Researcher: The target is a bacterial periplasmic mercury ion-binding protein: MKKIALLTLLALTSLTAFAKQQTVTLVVPTMNCVTCPFTVKKALQNVEGVSKAEVTFETKLAVVTFDDEKTTVNTLTEATKNVGYPSTIK

The starting binder is an antibody Fv: VH: QVQLVQSGAEVKKPGASVKVSCKAFGYTFTDKVMHWVRQAPGQGLEWVGWIFPADGETRYAQKFQGRVTMTRDTSISTAYMELSRLRSDDTAVYYCARHSYSESGGSTWYWGQGTMVTVSS VL: DIQMTQSPSSVSASVGDRVTIACQASQSIDNILNWYQQRPGKAPQLLIYKASSLHSGVPSRFSGSGSGTDFTLTINSLQPEDFATYYCQQLYDEPLTFGGGTKLEIK

A model of the two together, with the target as the first chain:
């Protein structure tokens, strides 16, 4: 009884957390080096509310999952700009 | 304007170490990767590695792995490159360089003035 | 490591000439290549990034072309200030290797 109730509560809290997340794709055309994605990924991960940042050198894209109650697309694009990699929403 | 100002020339004996500094002006130091590149007299350019000043993470070319250490002091916006167990073929000008974007949105690289390191017996 | 082979190692030319400089990668680097100009006693300066994109403020007489393994820097109507050494650099894979350089001298 207690174990089942705890698992049910954890599942509900997990579902509500996902309901607040959004995913955007940023175009980062200045990633003209193999080390560029590392810098861009770190900059995005440092933004409060970002849970995932997948940055791909070959496509010049950053796929960012974030809590829209904590941050905005403008904050994400400013973060990449501040490390030398200006970006725009796709 | 972005400016990178490096420490002065150094003369060293084989087996010693050298630590070159690169002080950054005109931008937020912790936001940009700093590269180090060297050039032996009359020779071409050679990439040494980079440091990300925000967290101190580094990447080094394999030939320097184990002899080079890159560090920074964020309180004075300064990056450092230390090369140990110096050999005569480490004689070179050492540059710091960093990536930025231009006002038109294109990429650029800003370079320090270079630091001559001479290794001789 | 990706080797970058630059040719010629030096070239003599006159003001007004058209000069081409070649850079060859030991494997495909797509278009992830920079060109630099270096004057004696000075740090290198970016001319071209992404093989063909002119850096801001670079005169239009400079152009870059190529992808994969073969790249070319072209200077049309050579000016006195263009006598320098030119380097290519691949940024496709670490270490970020440079070509050996091409010294452009006045004839």
């Amino acid at each position: 009884m207690k174990k089942i109730a705890l698992l049910t509560l954890l599942a509900l809290t997990s579902l509500t957390a996902f309901a607040k997340q959004q995913t955007v794709t940023l175009v980062v055309p200045t990633m003209n080096c193999v080390t560029c994605p590392f810098t861009v990924k770190k900059a995005l991960q440092n933004v409060e509310g970002v849970s995932k940042a997948e940055v791909t050198f070959e496509t010049k894209l950053a796929v960012v999952t974030f809590d829209d109650e904590k941050t905005t697309v403008n904050t994400l694009t400013e973060a990449t700009k501040n490390v030398g990699y200006p970006s725009t929403i796709k | 304007q972005v400016q990178l100002v490096q420490s002065g020339a150094e003369v060293k004996k084989p087996g010693a170490s050298v630590k070159v500094s690169c002080k950054a002006f005109g931008y937020t130091f912790t936001d940009k990767v700093m590269h180090w590149v060297r050039q032996a007299p009359g020779q071409g350019l050679e990439w040494v590695g980079w440091i990300f000043p925000a967290d101190g993470e580094t990447r080094y070319a394999q030939k320097f792995q184990g002899r080079v250490t890159m560090t920074r002091d964020t309180s004075i916006s300064t990056a450092y490159m230390e090369l140990s167990r110096l050999r005569s073929d480490d004689t070179a000008v050492y540059y710091c360089a960093r990536h930025s974007y231009s006002e038109s949105g294109g990429s650029t690289w800003y370079w320090g003035q270079g630091t001559m390191v001479t290794v001789s017996s | 490591d990706i080797q970058m082979t630059q040719s010629p190692s030096s070239v003599s030319a006159s003001v007004g000439d058209r000069v081409t400089i070649a850079c060859q990668a030991s494997q495909s680097i797509d278009n992830i290549l920079n060109w630099y100009q270096q004057r004696p006693g000075k740090a290198p300066q970016l001319l071209i990034y992404k093989a063909s994109s002119l850096h801001s403020g670079v005169p239009s007489r400079f152009s870059g072309s190529g992808s994969g393994t073969d790249f070319t820097l072209t200077i049309n109507s050579l000016q006195p200030e263009d006598f320098a050494t030119y380097y290519c650099q691949q940024l496709y894979d670490e270490p970020l290797t440079f070509g050996g350089g091409t010294k452009l001298e006045i004839k």

Where do they meet?

Modeller: The site joins target loop residues N32 to V34 and G84 to P86 with helical residues including T35, F38, K42, F57 and V83. I number the binder's heavy chain (HC) and light chain (LC) sequentially along each.

HC W50, F52 and E57 together cover target T35, F38 and K42, while HC D31, H99 and Y101 lie along target V83 to P86. LC I32, K50 and Y92 share target N32 and F57, and LC L91 meets target C33 and V34. All structures and binding outcomes here are computer predictions, not measurements.

Researcher: Does the first candidate, HC S100F with HC S107A, gain or lose affinity?

Modeller: Neither; predicted affinity is conserved. In CDR-H3, HC S100 only grazes target G84, and neither replacement holds a contact. Nearby, HC Y101 trades target P86 for Y85. The starting design remains the template, meaning the best so far, on which each candidate is built.

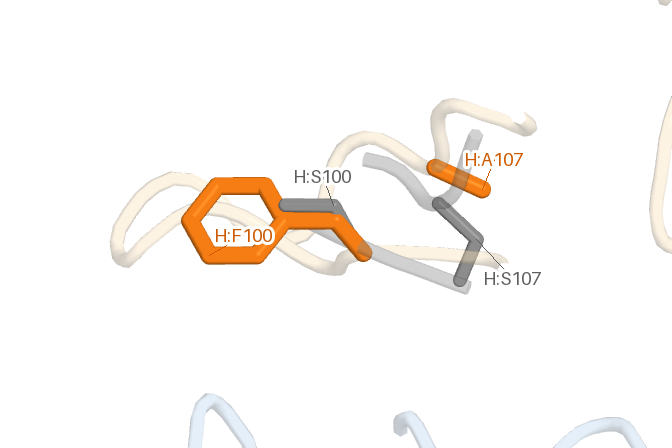
HC S100F and S107A, with old side chains gray and new ones orange; target residues, blue in close-ups, are too distant to appear here. Throughout, dashed lines are the polar contacts of just the one model drawn; the discussion ignores those that don't recur across predictions.

Researcher: Is HC R59K a gain or a loss for binding?

Modeller: Seemingly a loss, as modelled. This CDR-H2 arginine has no persistent target contact, and lysine keeps its charge, yet the candidate cannot be placed reliably on the target. The contacts don't explain it.

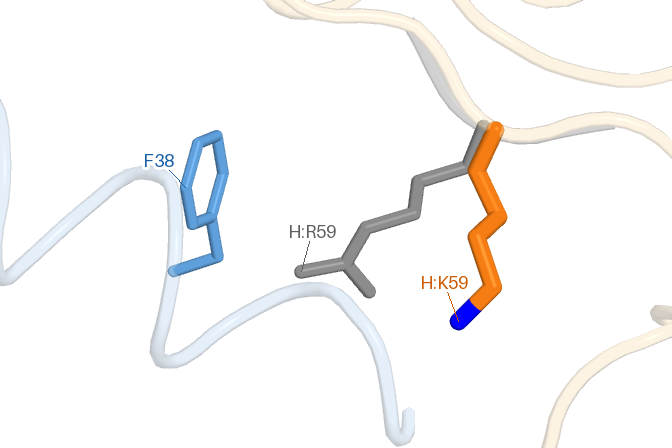
HC R59K overlaid on the template's pose, with target F38.

Researcher: What is the expected affinity change for HC E57D?

Modeller: A predicted decrease. The CDR-H2 glutamate rests against target F38. Aspartate has the same charge but one methylene fewer, so reach may matter, though there is no dependable pose to confirm that.

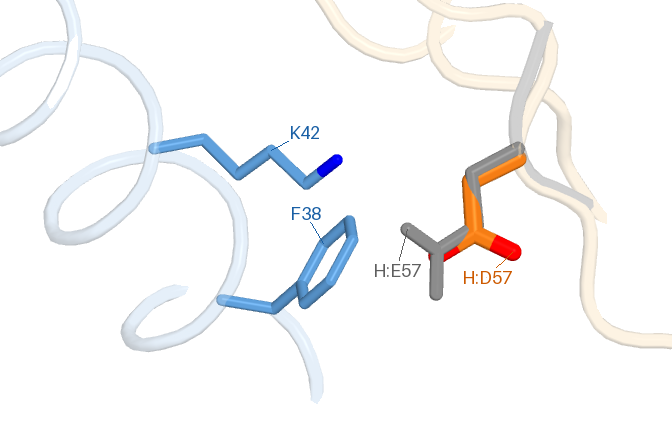
HC E57D overlaid on the template's pose, with target F38 and K42.

Researcher: Following HC H99Q and LC I32W, how does the binder compare with the template?

Modeller: It is predicted to bind far worse. In the template, HC H99 lies against target Y85, and LC I32, in CDR-L1, against target N32 and F57. Glutamine removes a ring and tryptophan adds considerable bulk. Either could spoil the fit, and the candidate's placement is uncertain.

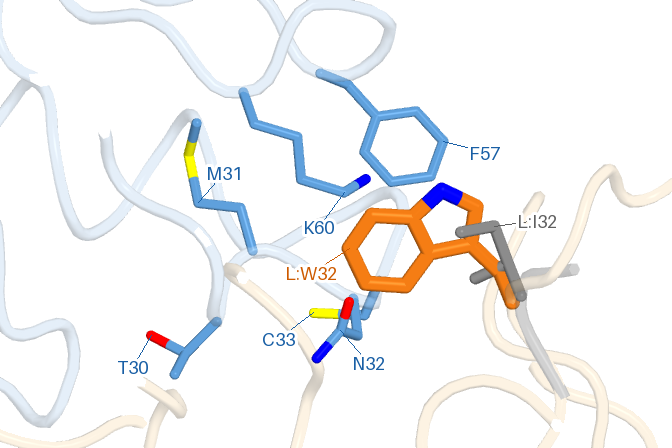
LC I32W overlaid on the template's pose, with target residues including N32, F57 and K60.

Researcher: Does HC H99F with HC Y101V gain or lose affinity?

Modeller: It loses predicted affinity. The original CDR-H3 rings cover target G84, Y85 and P86. Phenylalanine lacks histidine's polar nitrogens, and valine branches close to the backbone, but with two mutations and no trustworthy pose, I can't assign the blame.

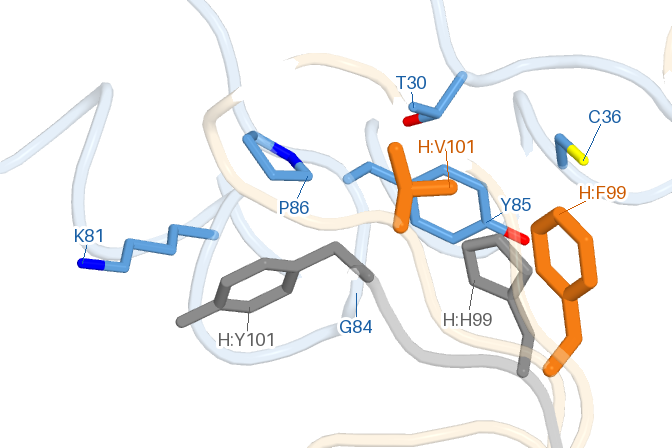
HC H99F and Y101V overlaid on the template's pose, with target residues including G84, Y85 and P86.

Researcher: Is HC Y101W alone a gain or a loss?

Modeller: A loss, by the prediction. Tyrosine leans on target G84 and P86, whereas the tryptophan candidate finds no clear binding position. Its larger ring may be hard to accommodate beside that loop.

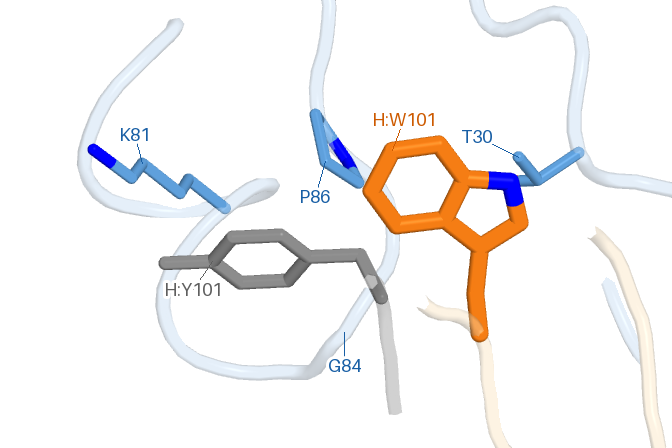
HC Y101W with target T30, K81, G84 and P86.

Researcher: What change is expected for HC Y101G?

Modeller: An increase in computed affinity, and this becomes the template. The tyrosine's packing against target G84 and P86 gives way to a backbone hydrogen bond with target Y85. Glycine is flexible and has no side chain, which plausibly lets CDR-H3 settle closer.

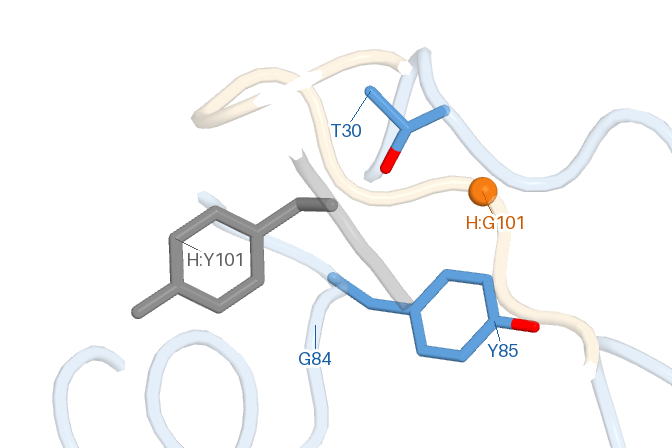
HC Y101G with target T30, G84 and Y85.

Researcher: With HC E57Y and LC L91Y, how does binding compare?

Modeller: It is modelled as far worse, with no reliable pose. In the current template, HC E57 touches target F38 and forms a salt bridge with target K42, which tyrosine cannot keep. LC L91, in CDR-L3, sits against target C33 and shares a backbone hydrogen bond with target V34, where a ring might crowd. Either mutation could be responsible.

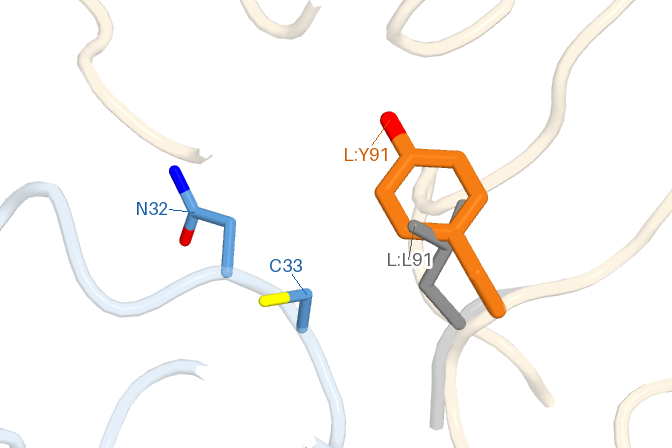
LC L91Y with target N32 and C33.

Researcher: Does HC H35M gain or lose affinity?

Modeller: Neither, in the prediction. The CDR-H1 histidine brushes target T35, and methionine makes no lasting contact. Elsewhere, HC H99 picks up target C36 and HC S107 hydrogen-bonds to the backbone of target N32, without net benefit. The template stays.

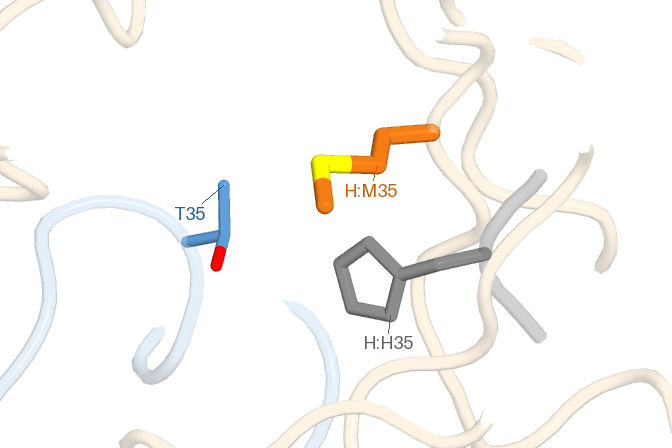
HC H35M with target T35.

Researcher: Is HC D31N with LC L91D a gain or a loss?

Modeller: A large predicted gain, and both enter the template. In CDR-H1, HC D31 only skims target T39, N82 and V83, while neutral asparagine settles against that valine. LC D91 keeps leucine's contacts and adds a hydrogen bond to the backbone of target V34, plausibly because a short carboxylate suits an exposed backbone NH.

HC H99 also gains a hydrogen bond to target Y85, and LC E94 and L96 close around target V34. Since the mutations arrive together, neither earns the credit alone.

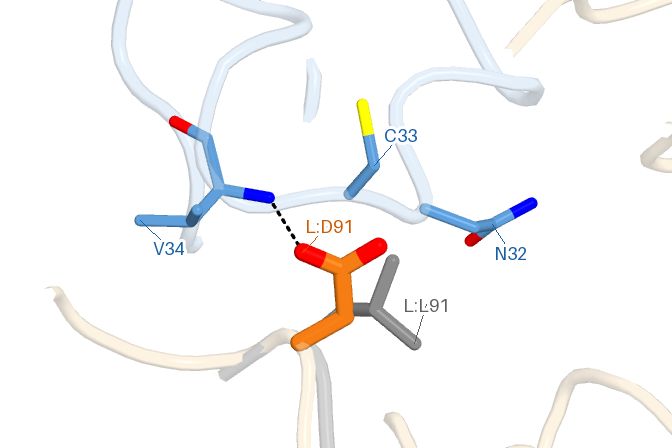
LC L91D with target N32, C33 and V34.

Researcher: What is the expected change for HC F52L with HC G101F?

Modeller: A large decrease in predicted affinity. In CDR-H2, HC F52 spans target F38 and K42, but leucine keeps only the lysine. HC F101 presses on target G84 and Y85, which the template's glycine now only grazes. Meanwhile HC N31 and K32 lose target V83, and HC V33 loses target F38. The added ring may push CDR-H1 away, although the smaller leucine could also contribute.

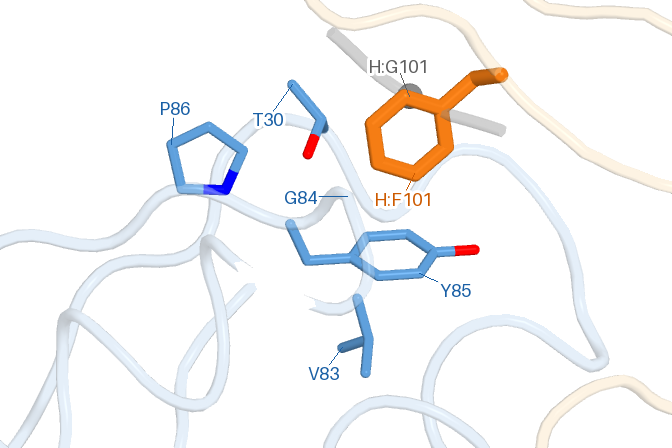
HC G101F with target T30 and V83 to P86.

Researcher: Following HC H35S and HC G101L, how does the binder compare?

Modeller: It is expected to bind far worse than the template. Serine gives up the light touch on target T35, while leucine reaches target T30 and Y85. HC K32, V33 and H99 lose target V83, F38 and C33, respectively. Bulk at HC 101 again coincides with losses elsewhere, though its effect isn't isolated.

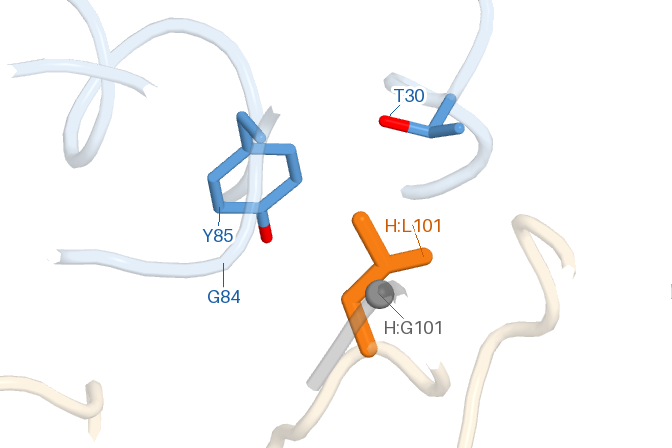
HC G101L with target T30, G84 and Y85.

Researcher: Does HC H35Y gain or lose affinity?

Modeller: It loses affinity in the prediction. Tyrosine lies against target T35 and hydrogen-bonds to it, where histidine hardly reaches, so the contacts don't account for the loss. Since methionine is tolerated in an earlier template, the larger rigid ring may be costly to fit.

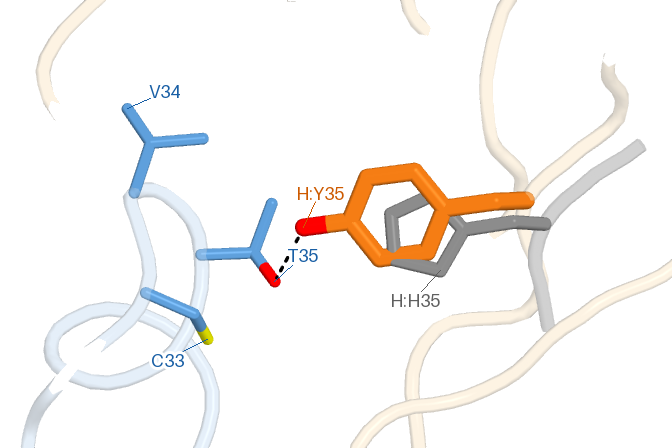
HC H35Y with target C33, V34 and T35.

Researcher: Is HC H99F with LC I32E a gain or a loss?

Modeller: Seemingly a large loss, as computed. Phenylalanine keeps target C33 and Y85 and adds target N32 and C36, but cannot make histidine's hydrogen bond to that tyrosine. LC E32 keeps target F57 and exchanges packing against target N32 for a salt bridge with target K60. The missing hydrogen bond or the cost of partly burying a charge may outweigh the additions.

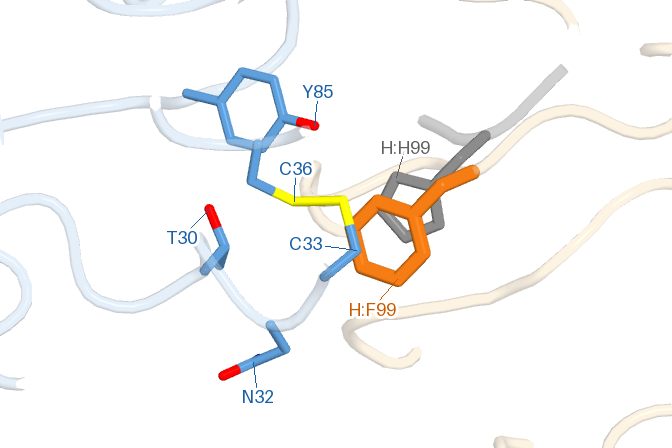
HC H99F with target T30, N32, C33, C36 and Y85.

Researcher: What affinity change is expected for HC V33F with LC E94N?

Modeller: A modelled decrease. Both positions keep their partners: target T35 and F38 for HC 33, in CDR-H1, and target V34 for LC 94, in CDR-L3. However, HC W50, F52 and E57 all lose target F38, suggesting that the new ring displaces its neighbours. The LC mutation's share is unknown.

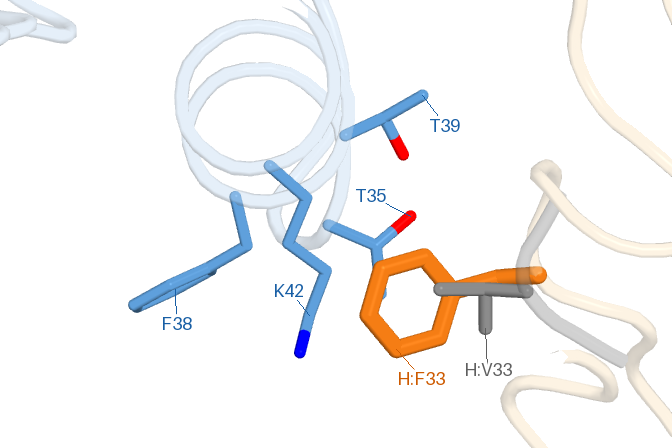
HC V33F with target T35, F38, T39 and K42.

Researcher: Following HC K32H, how does binding compare?

Modeller: It is predicted to be comparable. Histidine preserves this CDR-H1 position's contact with target V83 and adds a hydrogen bond to its backbone. The lysine's charge seems dispensable, but the template keeps it.

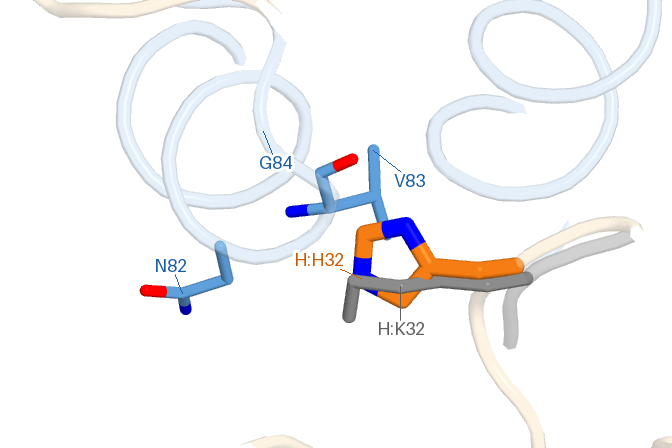
HC K32H with target N82, V83 and G84.

Researcher: Does HC S104G gain or lose affinity?

Modeller: Neither; computed affinity holds. This CDR-H3 position has no sustained target contact as serine or glycine, which probably explains its tolerance. The mutation isn't carried forward.

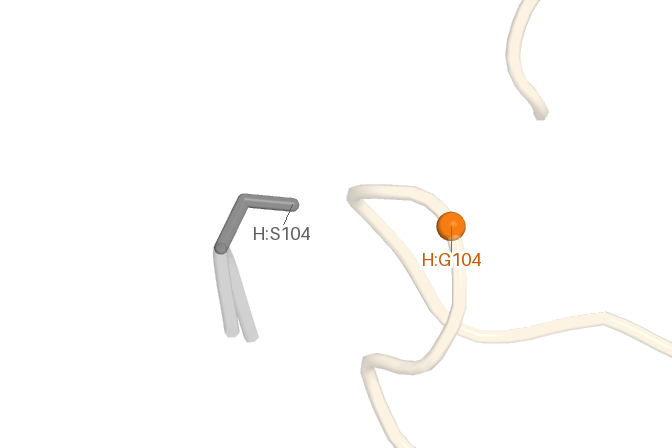
HC S104G, with no target residue near enough to draw.

Researcher: Is HC G101L with LC D91L a gain or a loss?

Modeller: A large predicted loss, with no convincing pose. Restoring leucine at LC 91 removes the side chain that hydrogen-bonds to the backbone of target V34, and HC L101 adds bulk beside target G84 and Y85. Both may hurt, so this doesn't isolate the aspartate's value.

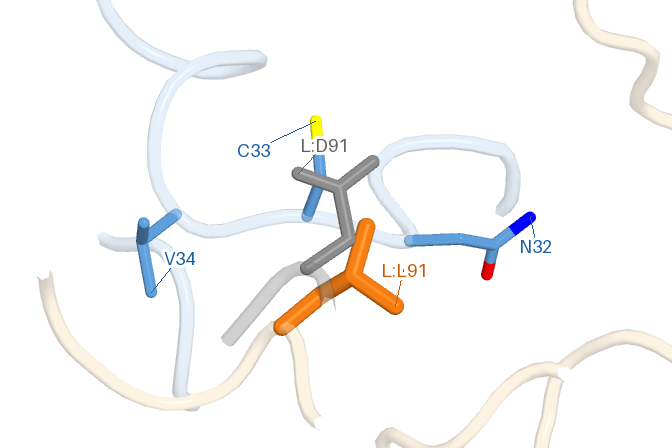
LC D91L with target N32, C33 and V34.

Researcher: Which design is best overall?

Modeller: The one carrying HC D31N, HC Y101G and LC L91D: VH: QVQLVQSGAEVKKPGASVKVSCKAFGYTFTNKVMHWVRQAPGQGLEWVGWIFPADGETRYAQKFQGRVTMTRDTSISTAYMELSRLRSDDTAVYYCARHSGSESGGSTWYWGQGTMVTVSS VL: DIQMTQSPSSVSASVGDRVTIACQASQSIDNILNWYQQRPGKAPQLLIYKASSLHSGVPSRFSGSGSGTDFTLTINSLQPEDFATYYCQQDYDEPLTFGGGTKLEIK

It is predicted to bind far better than the starting design, with moderate confidence in its modelled interface.

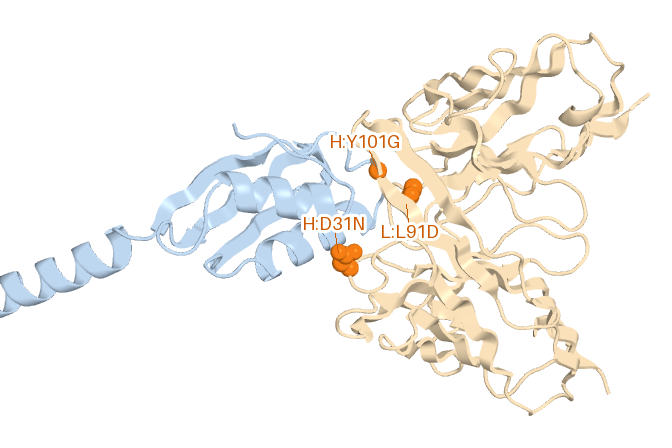
The whole final complex, with the target pale blue, the binder pale orange and side chains that differ from the start as orange spheres.

Researcher: What does this target want from a binder?

Modeller: The predictions favor a close fit to its two loops. Beside target G84 and Y85, that means glycine at HC 101, the clearest single improvement, with HC H99 offering a ring that can also hydrogen-bond. They favor aspartate at LC 91, facing the backbone of target V34, together with asparagine at HC 31 against target V83.

Around target F38, they favor keeping compact HC V33 and aromatic HC W50 and F52, while acidic HC D55 and E57 pair with target K42. LC I32 supplies modest hydrophobic bulk at target N32 and F57. Several of these preferences rest on paired mutations or on contacts alone.

They disfavor bulky replacements at HC 101, tyrosine at HC 35, shortening HC E57 and lysine at HC 59. An extra contact is a poor guide by itself, especially when neighbouring residues lose their hold on target F38 or V83.